# Antibody variants against an archaeal Lrp/AsnC family transcriptional regulator

Target, the Lrp/AsnC regulator (residues unprefixed): MMAIGFILITTLPGREQEVRDKLDKIKLVTSRWMLFGEYDLLARVHSDDEFSLTKCIVEEIRPIDGIADTKTLLGAEI

Starting Fv (heavy chain H:, light chain L:, each numbered sequentially): VH: QVQLQESGPGLVKPSQTLSLTCSFSGFSLSTPFVGVGWIRQPSGKGLEWLAHILWLDLKSYNPSLKSRLTISKDTSKNQVSLKITSVTAADTAVYFCAREDLWLAVFDSWGQGTLVTVSS VL: DIQMTQSTSSLSASVGDRVTITCRASQSIKEELNWYQQKPGKAVKLLIYWITKLYSGVPSRFSGSGSGTDYTLTISSLQQEDFATYFCQQTFTNPPTFGQGTKLEIK

Predicted structure:
Amino acid sequence: MMAIGFILITTLPGREQEVRDKLDKIKLVTSRWMLFGEYDLLARVHSDDEFSLTKCIVEEIRPIDGIADTKTLLGAEI
Amino acid sequence: QVQLQESGPGLVKPSQTLSLTCSFSGFSLSTPFVGVGWIRQPSGKGLEWLAHILWLDLKSYNPSLKSRLTISKDTSKNQVSLKITSVTAADTAVYFCAREDLWLAVFDSWGQGTLVTVSS
Amino acid sequence: DIQMTQSTSSLSASVGDRVTITCRASQSIKEELNWYQQKPGKAVKLLIYWITKLYSGVPSRFSGSGSGTDYTLTISSLQQEDFATYFCQQTFTNPPTFGQGTKLEIK
């Protein structure tokens, strides 16, 4: 079952572009955008199932040096 | 009922800036995870994605054309604009705008397209 | 960029035929493969998304299949209104890219 999620990311000050570049290296991150306001980035994640989606967030995204906080939005399976 | 309609100049001379407008109804760019994209098709050829703009004024451009493209929106008018600078004959195409559903990554409603010819 | 190749540019067929249209990606696209239909003078229409999922209002004679890099669109019994150009599209990586199109013509 396919799973789609969006992740809102707050970075440490001045680390926004570094985090963006690291997101671009994650295979399951299909799109990302720079934001202005409370959050600094939005990322779209596409995985084989909800477990793999959560694993990507926990093991690949959250450990990125320069991330201060994340908020995950999970969609219905396709 | 979702509708989109492209408008453009028809004929543009080389080196000038091409300006296109997408007017739409039946949805709003204030709706989260909705966007409007621009796709073009040269005569007898395939489709080429150009850019999209999303509900938070977030934008993405085709990297091969990025330096020449500017996309913008006017949410209150339900309009999206695309500009292409320094046009050449290679920019002659039918230009489409389409509504994008970001969850599914699809263009689920398209305009009929507008032909732009770049010629001296 | 991911290249999408539709090796057949045009196909001739008769009403009632079973038709298959192929599309190949230059690398894996993680099931983010869509099919669109284009008729002259009409808006482009989404048919199938995510390889196999039929968009609302699309007749059940349309189906999609494939995995990895090789994908097909099938029309099980061709109708007069199905003569059109068909495009595959990947959306796994930016920029989203389309195949060159396959024109389905009456024989």

All structures and binding effects here are computed, not measured.

## Step 1

Q: H:W103 rests against target I4, F6, L74 and G75, and its backbone hydrogen-bonds to R44. L:N94 grazes T30 and S31. What do H:W103L and L:N94T do together?

A: They are expected to enhance affinity greatly, giving a new running best. H:L103 keeps I4, F6 and the R44 bond, while L:T94 lightly meets R32, W33 and M34. The binder shifts, losing several W33 contacts as H:F33 reaches L74 and G75 and H:W55 reaches L73. The smaller leucine may permit this seating, but neither mutation is tested alone.

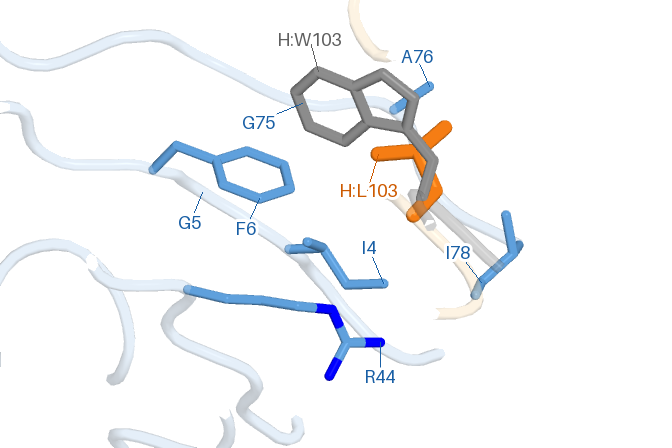
H:W103L, with the old side chain gray, the new one orange, and target residues including I4, F6 and R44 blue. Only one of the repeated predictions is pictured each time, with dashes for its possible hydrogen bonds; the text counts only contacts that most of the models share.

## Step 2

Q: H:L103 contacts target I4, F6 and R44. L:F92 lies against D24 and T30 and pairs its backbone with R32. How does H:L103F with L:F92E fare?

A: The pair is predicted to be damaging and is dropped. In a shifted pose, H:F103 trades F6 for L74, A76 and I78. L:E92 only brushes T30 and H46, without the R32 bond. Lost aromatic packing at L:92 or extra bulk at H:103 could be responsible.

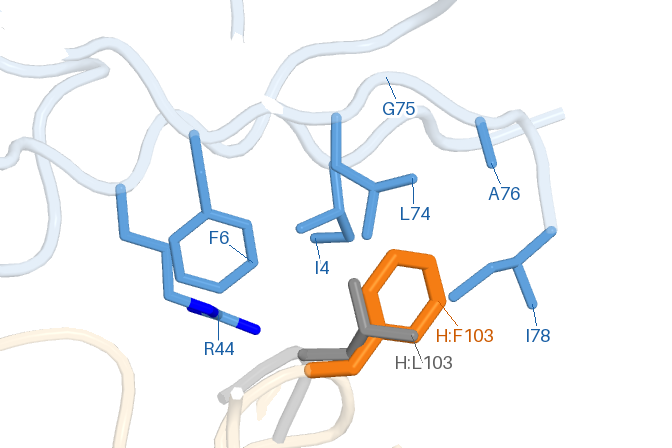
H:L103F among target I4, F6, L74, A76 and I78.

## Step 3

Q: H:L102 nestles against target F6 and W33, its backbone bonded to R44. What follows from H:L102F?

A: Predicted affinity falls sharply, so leucine stays. The variant cannot be placed reliably on the target. A rigid ring may be too large for the space beside these two aromatic residues.

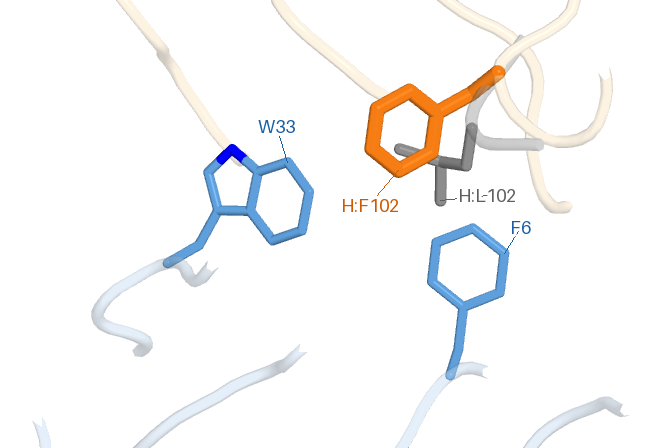
H:L102F beside target F6 and W33.

## Step 4

Q: L:T93 leans on target R32. What is the effect of L:T93V?

A: This mutation is predicted to be advantageous and joins the running best. Valine still touches R32, and neighbouring L:T94 gains a backbone-to-backbone hydrogen bond with that arginine. Replacing a hydroxyl with a methyl preserves the branched shape and may settle the loop against the target strand.

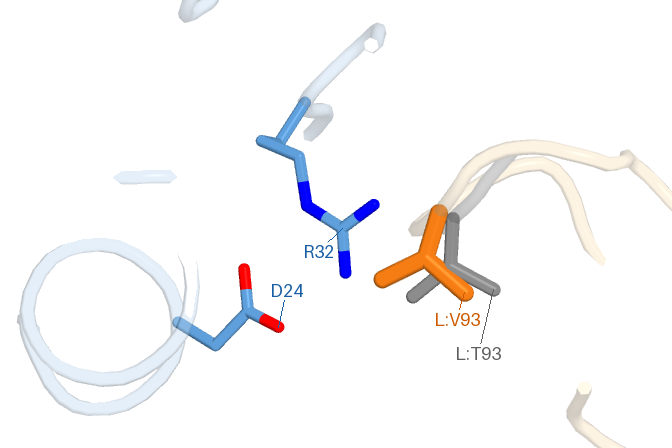
L:T93V near target D24 and R32.

## Step 5

Q: H:E100 scarcely contacts target W33, while L:K30 hydrogen-bonds to the backbone of D24, I26 and V29. What happens with H:E100I and L:K30D?

A: A large reduction in affinity is expected, and neither is kept. No dependable pose emerges. Aspartate cannot donate hydrogen bonds to backbone carbonyls as lysine does, a plausible cause, although H:E100I may contribute.

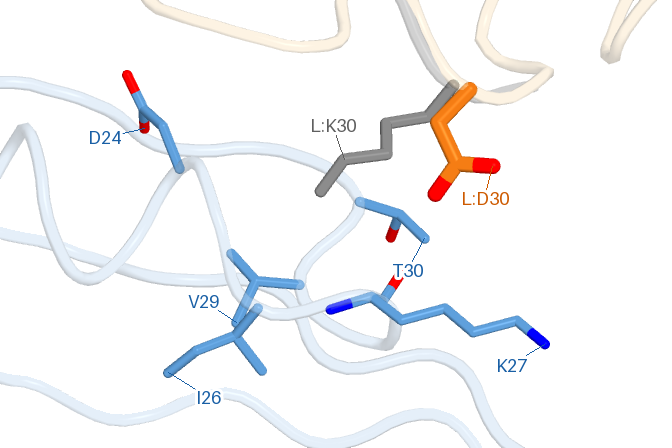
L:K30D laid onto the earlier pose, near target D24, I26 and V29.

## Step 6

Q: L:T94 hydrogen-bonds to the backbone of target R32 and M34 and sits against W33. How does the reversion L:T94N compare?

A: It is predicted to be severely damaging, so threonine remains. The modelled placement becomes uncertain. In this version of the binder, the loop may depend on threonine's branched shape to align with the strand.

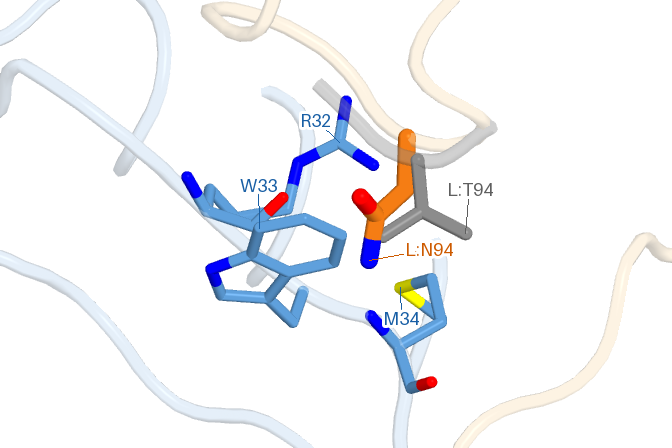
L:T94N overlaid on the earlier pose, with target R32, W33 and M34.

## Step 7

Q: H:L102 touches target F6 and W33, and H:L103 touches I4 and F6. Both backbones bond to R44. What comes of H:L102V with H:L103I?

A: Together they are expected to reduce affinity, and both leucines stay. H:V102 retains its contacts, but H:I103 exchanges I4 for L74. The binder moves, gaining W33 contacts while losing others at L8, L73 and G75. Branching next to the backbone may suit this loop less well.

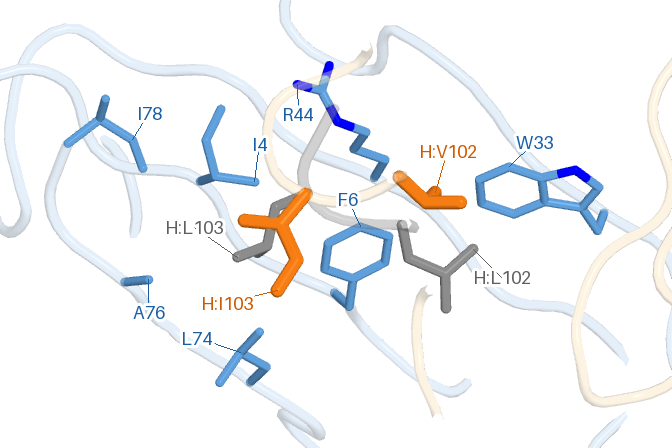
H:L102V and H:L103I with target I4, F6, W33 and L74.

## Step 8

Q: L:V93 contacts target R32, while L:T94 touches W33 and bonds to the R32 and M34 backbone. What do L:V93Y and L:T94I bring?

A: The prediction is strongly damaging, leaving the running best unchanged. With no trustworthy pose, the cause is uncertain: isoleucine lacks a hydrogen-bonding side chain, and tyrosine may crowd the strand.

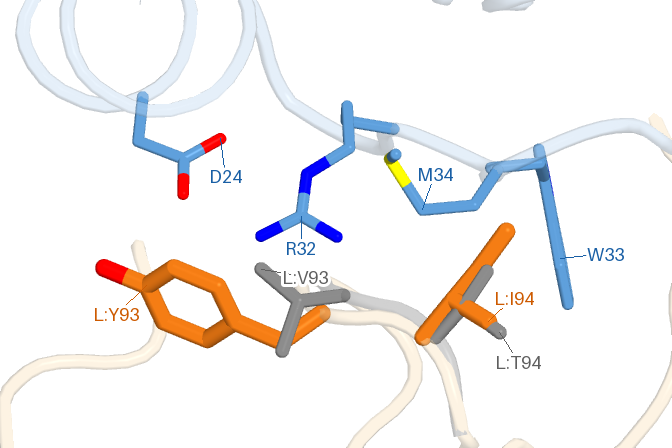
L:V93Y and L:T94I laid onto the earlier pose, beside target R32, W33 and M34.

## Step 9

Q: H:L104 skims target R44 and I78, and the backbone of L:T91 bonds to S31. What results from H:L104I plus L:T91G?

A: Affinity is expected to drop steeply, so the pair is set aside. H:I104 remains peripheral, while L:G91 loses the S31 bond. The pose shifts, breaking the backbone pairing of H:K59 with F36. Glycine's flexibility is a likely cause, though its effect is not isolated.

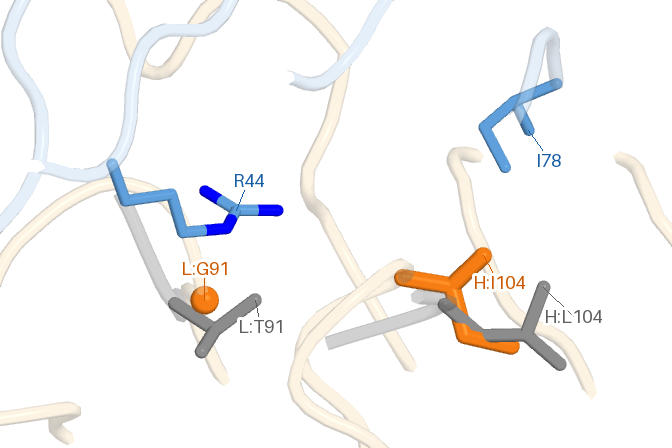
L:T91G and H:L104I near target R44 and I78, with the old binder laid onto the new pose.

## Step 10

Q: H:L58 fits against target L8 and L35. How does H:L58F perform?

A: It is predicted to be highly damaging and is discarded. Phenylalanine touches the same residues, so the contacts do not explain the loss.

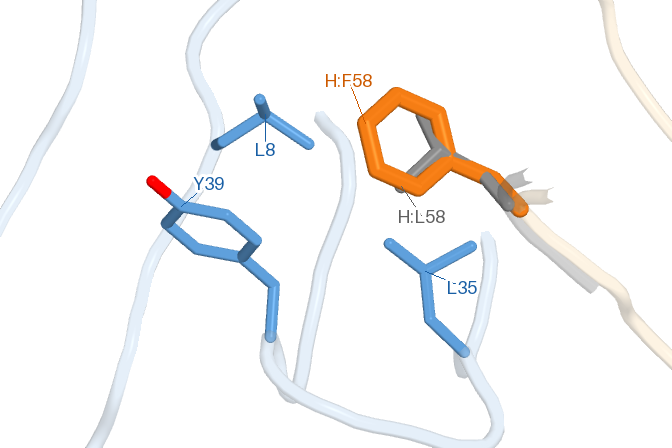
H:L58F with target L8, L35 and Y39.

## Step 11

Q: L:E32 contacts target T30 and forms a salt bridge with R44. H:L104 lightly touches R44 and I78. What if L:E32S accompanies H:L104I?

A: This combination is expected to enhance affinity and becomes the running best. L:S32 hydrogen-bonds to the T30 backbone, and L:E31 takes over the R44 salt bridge. L:K30 gains packing with T30 and L:T94 with M34, though H:L102 loses its R44 bond. Since H:I104 stays marginal, the small serine may be letting the light chain sit closer, but the result belongs to the pair.

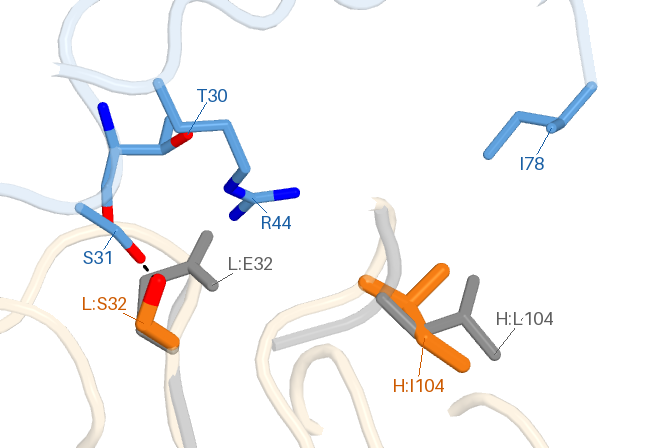
L:E32S and H:L104I with target T30, S31, R44 and I78.

## Step 12

Q: H:S60 hydrogen-bonds to the backbone of target M34, and H:I104 grazes R44 and I78. What do H:S60R and H:I104R do?

A: They are expected to reduce affinity markedly and are not retained. H:R60 lies along W33, M34 and L35 without serine's bond. H:R104 meets I78, and H:L103 loses I4. The missing bond, added bulk or positive charge near R44 could each matter.

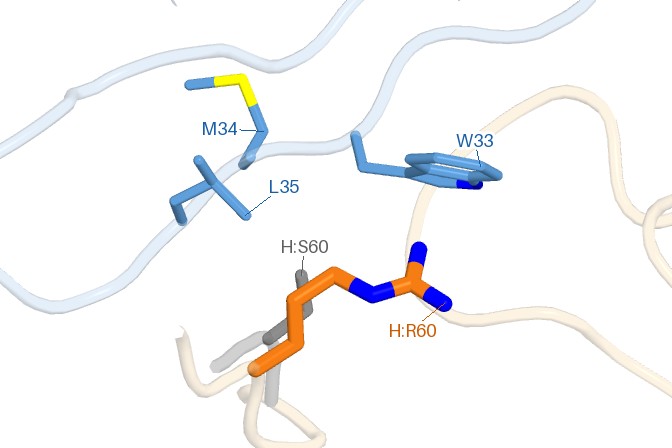
H:S60R alongside target W33, M34 and L35.

## Step 13

Q: H:K59 pairs its backbone with that of target F36. What does H:K59W change?

A: It is predicted to be tolerated, with no clear gain, so lysine stays. Tryptophan keeps the bond and adds packing against F36 and G37, while some contacts with I4, L8 and W33 disappear elsewhere. These changes may cancel out.

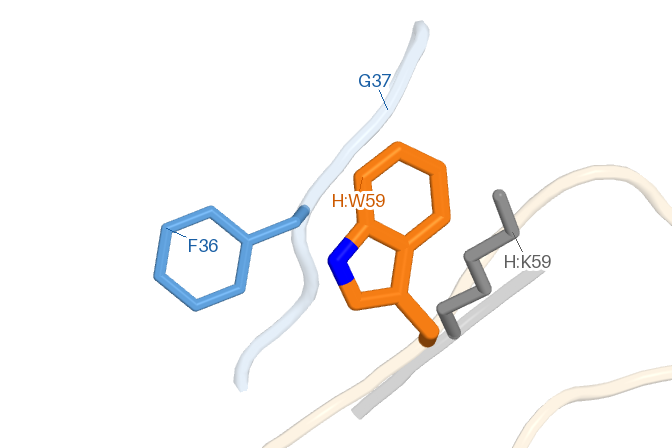
H:K59W next to target F36 and G37.

## Step 14

Q: L:S32 bonds to the backbone of target T30. L:F92 covers D24 and T30 and pairs with the R32 backbone. How do L:S32G and L:F92I fare?

A: A large loss of affinity is predicted, and the running best stands. Glycine makes no stable contact, isoleucine keeps T30 and R32 but loses D24, and L:T94 stops packing against W33 and M34. Either mutation could loosen the hold on this strand.

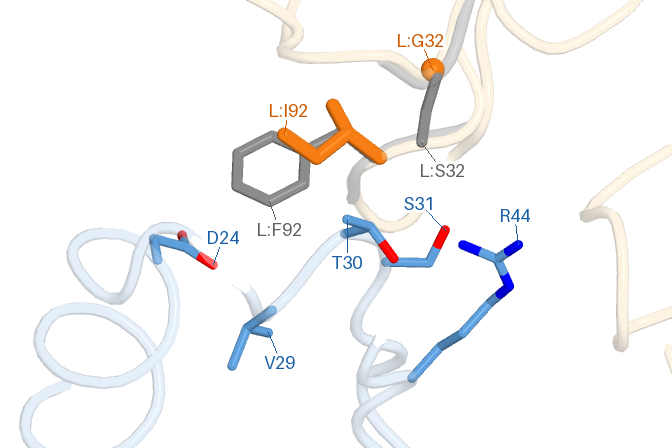
L:S32G and L:F92I near target D24, T30 and S31.

## Step 15

Q: L:T94 now rests against target W33 and M34 and bonds to the R32 and M34 backbone. What does L:T94N do in this background?

A: Here it is predicted to be tolerated, with little change, and threonine is retained. Asparagine preserves those contacts and adds a hydrogen bond to R32. The background differs from step 6 only by L:E32S and H:L104I, suggesting that this pair makes the interface less dependent on threonine.

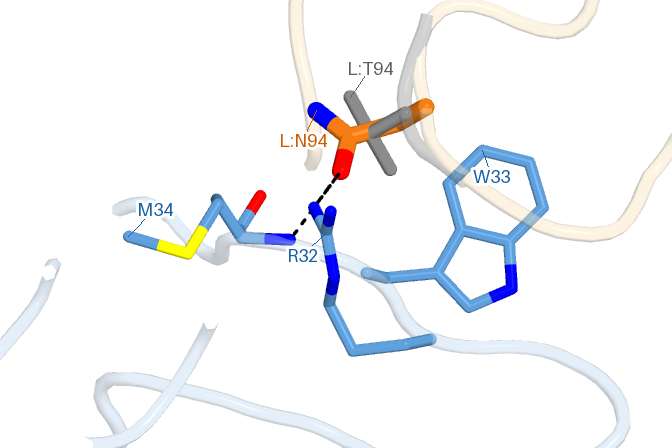
L:T94N with target R32, W33 and M34.

## The resulting design and what the target favors

The overall best comes from step 11 and is predicted to bind far better than the start. It carries H:W103L, H:L104I, L:E32S, L:T93V and L:N94T.

Final sequence: VH: QVQLQESGPGLVKPSQTLSLTCSFSGFSLSTPFVGVGWIRQPSGKGLEWLAHILWLDLKSYNPSLKSRLTISKDTSKNQVSLKITSVTAADTAVYFCAREDLLIAVFDSWGQGTLVTVSS VL: DIQMTQSTSSLSASVGDRVTITCRASQSIKESLNWYQQKPGKAVKLLIYWITKLYSGVPSRFSGSGSGTDYTLTISSLQQEDFATYFCQQTFVTPPTFGQGTKLEIK

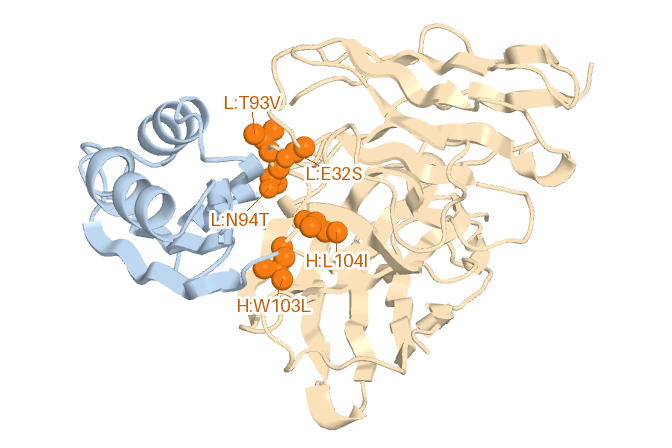
The final complex, with the target pale blue, the binder pale orange and side chains that differ from the start as orange spheres.

On the hydrophobic surface formed by target I4, F6, L8, W33 and L35, the predictions favor leucine at H:58, H:102 and, on evidence from paired mutations, H:103. Aromatic H:F33, H:W55 and L:W50, never varied, extend the packing to L73, L74, G75 and I78.

From target T30 to F36, they favor hydrogen bonds to the backbone: small polar side chains at L:32 and H:60, threonine at L:94 (or asparagine, depending on background), and main-chain pairing through L:92, L:94 and H:59. Phenylalanine at L:92 and valine at L:93 supply adjacent packing. L:K30 donates bonds to the backbone around I26, and acidic L:E31 pairs with R44.

The predictions argue against phenylalanine at H:58 or H:102. Less certainly, because these were tested in pairs, they disfavor acids at L:30 or L:92, glycine at L:32 or L:91, tyrosine at L:93 with isoleucine at L:94, and arginine at H:60 or H:104.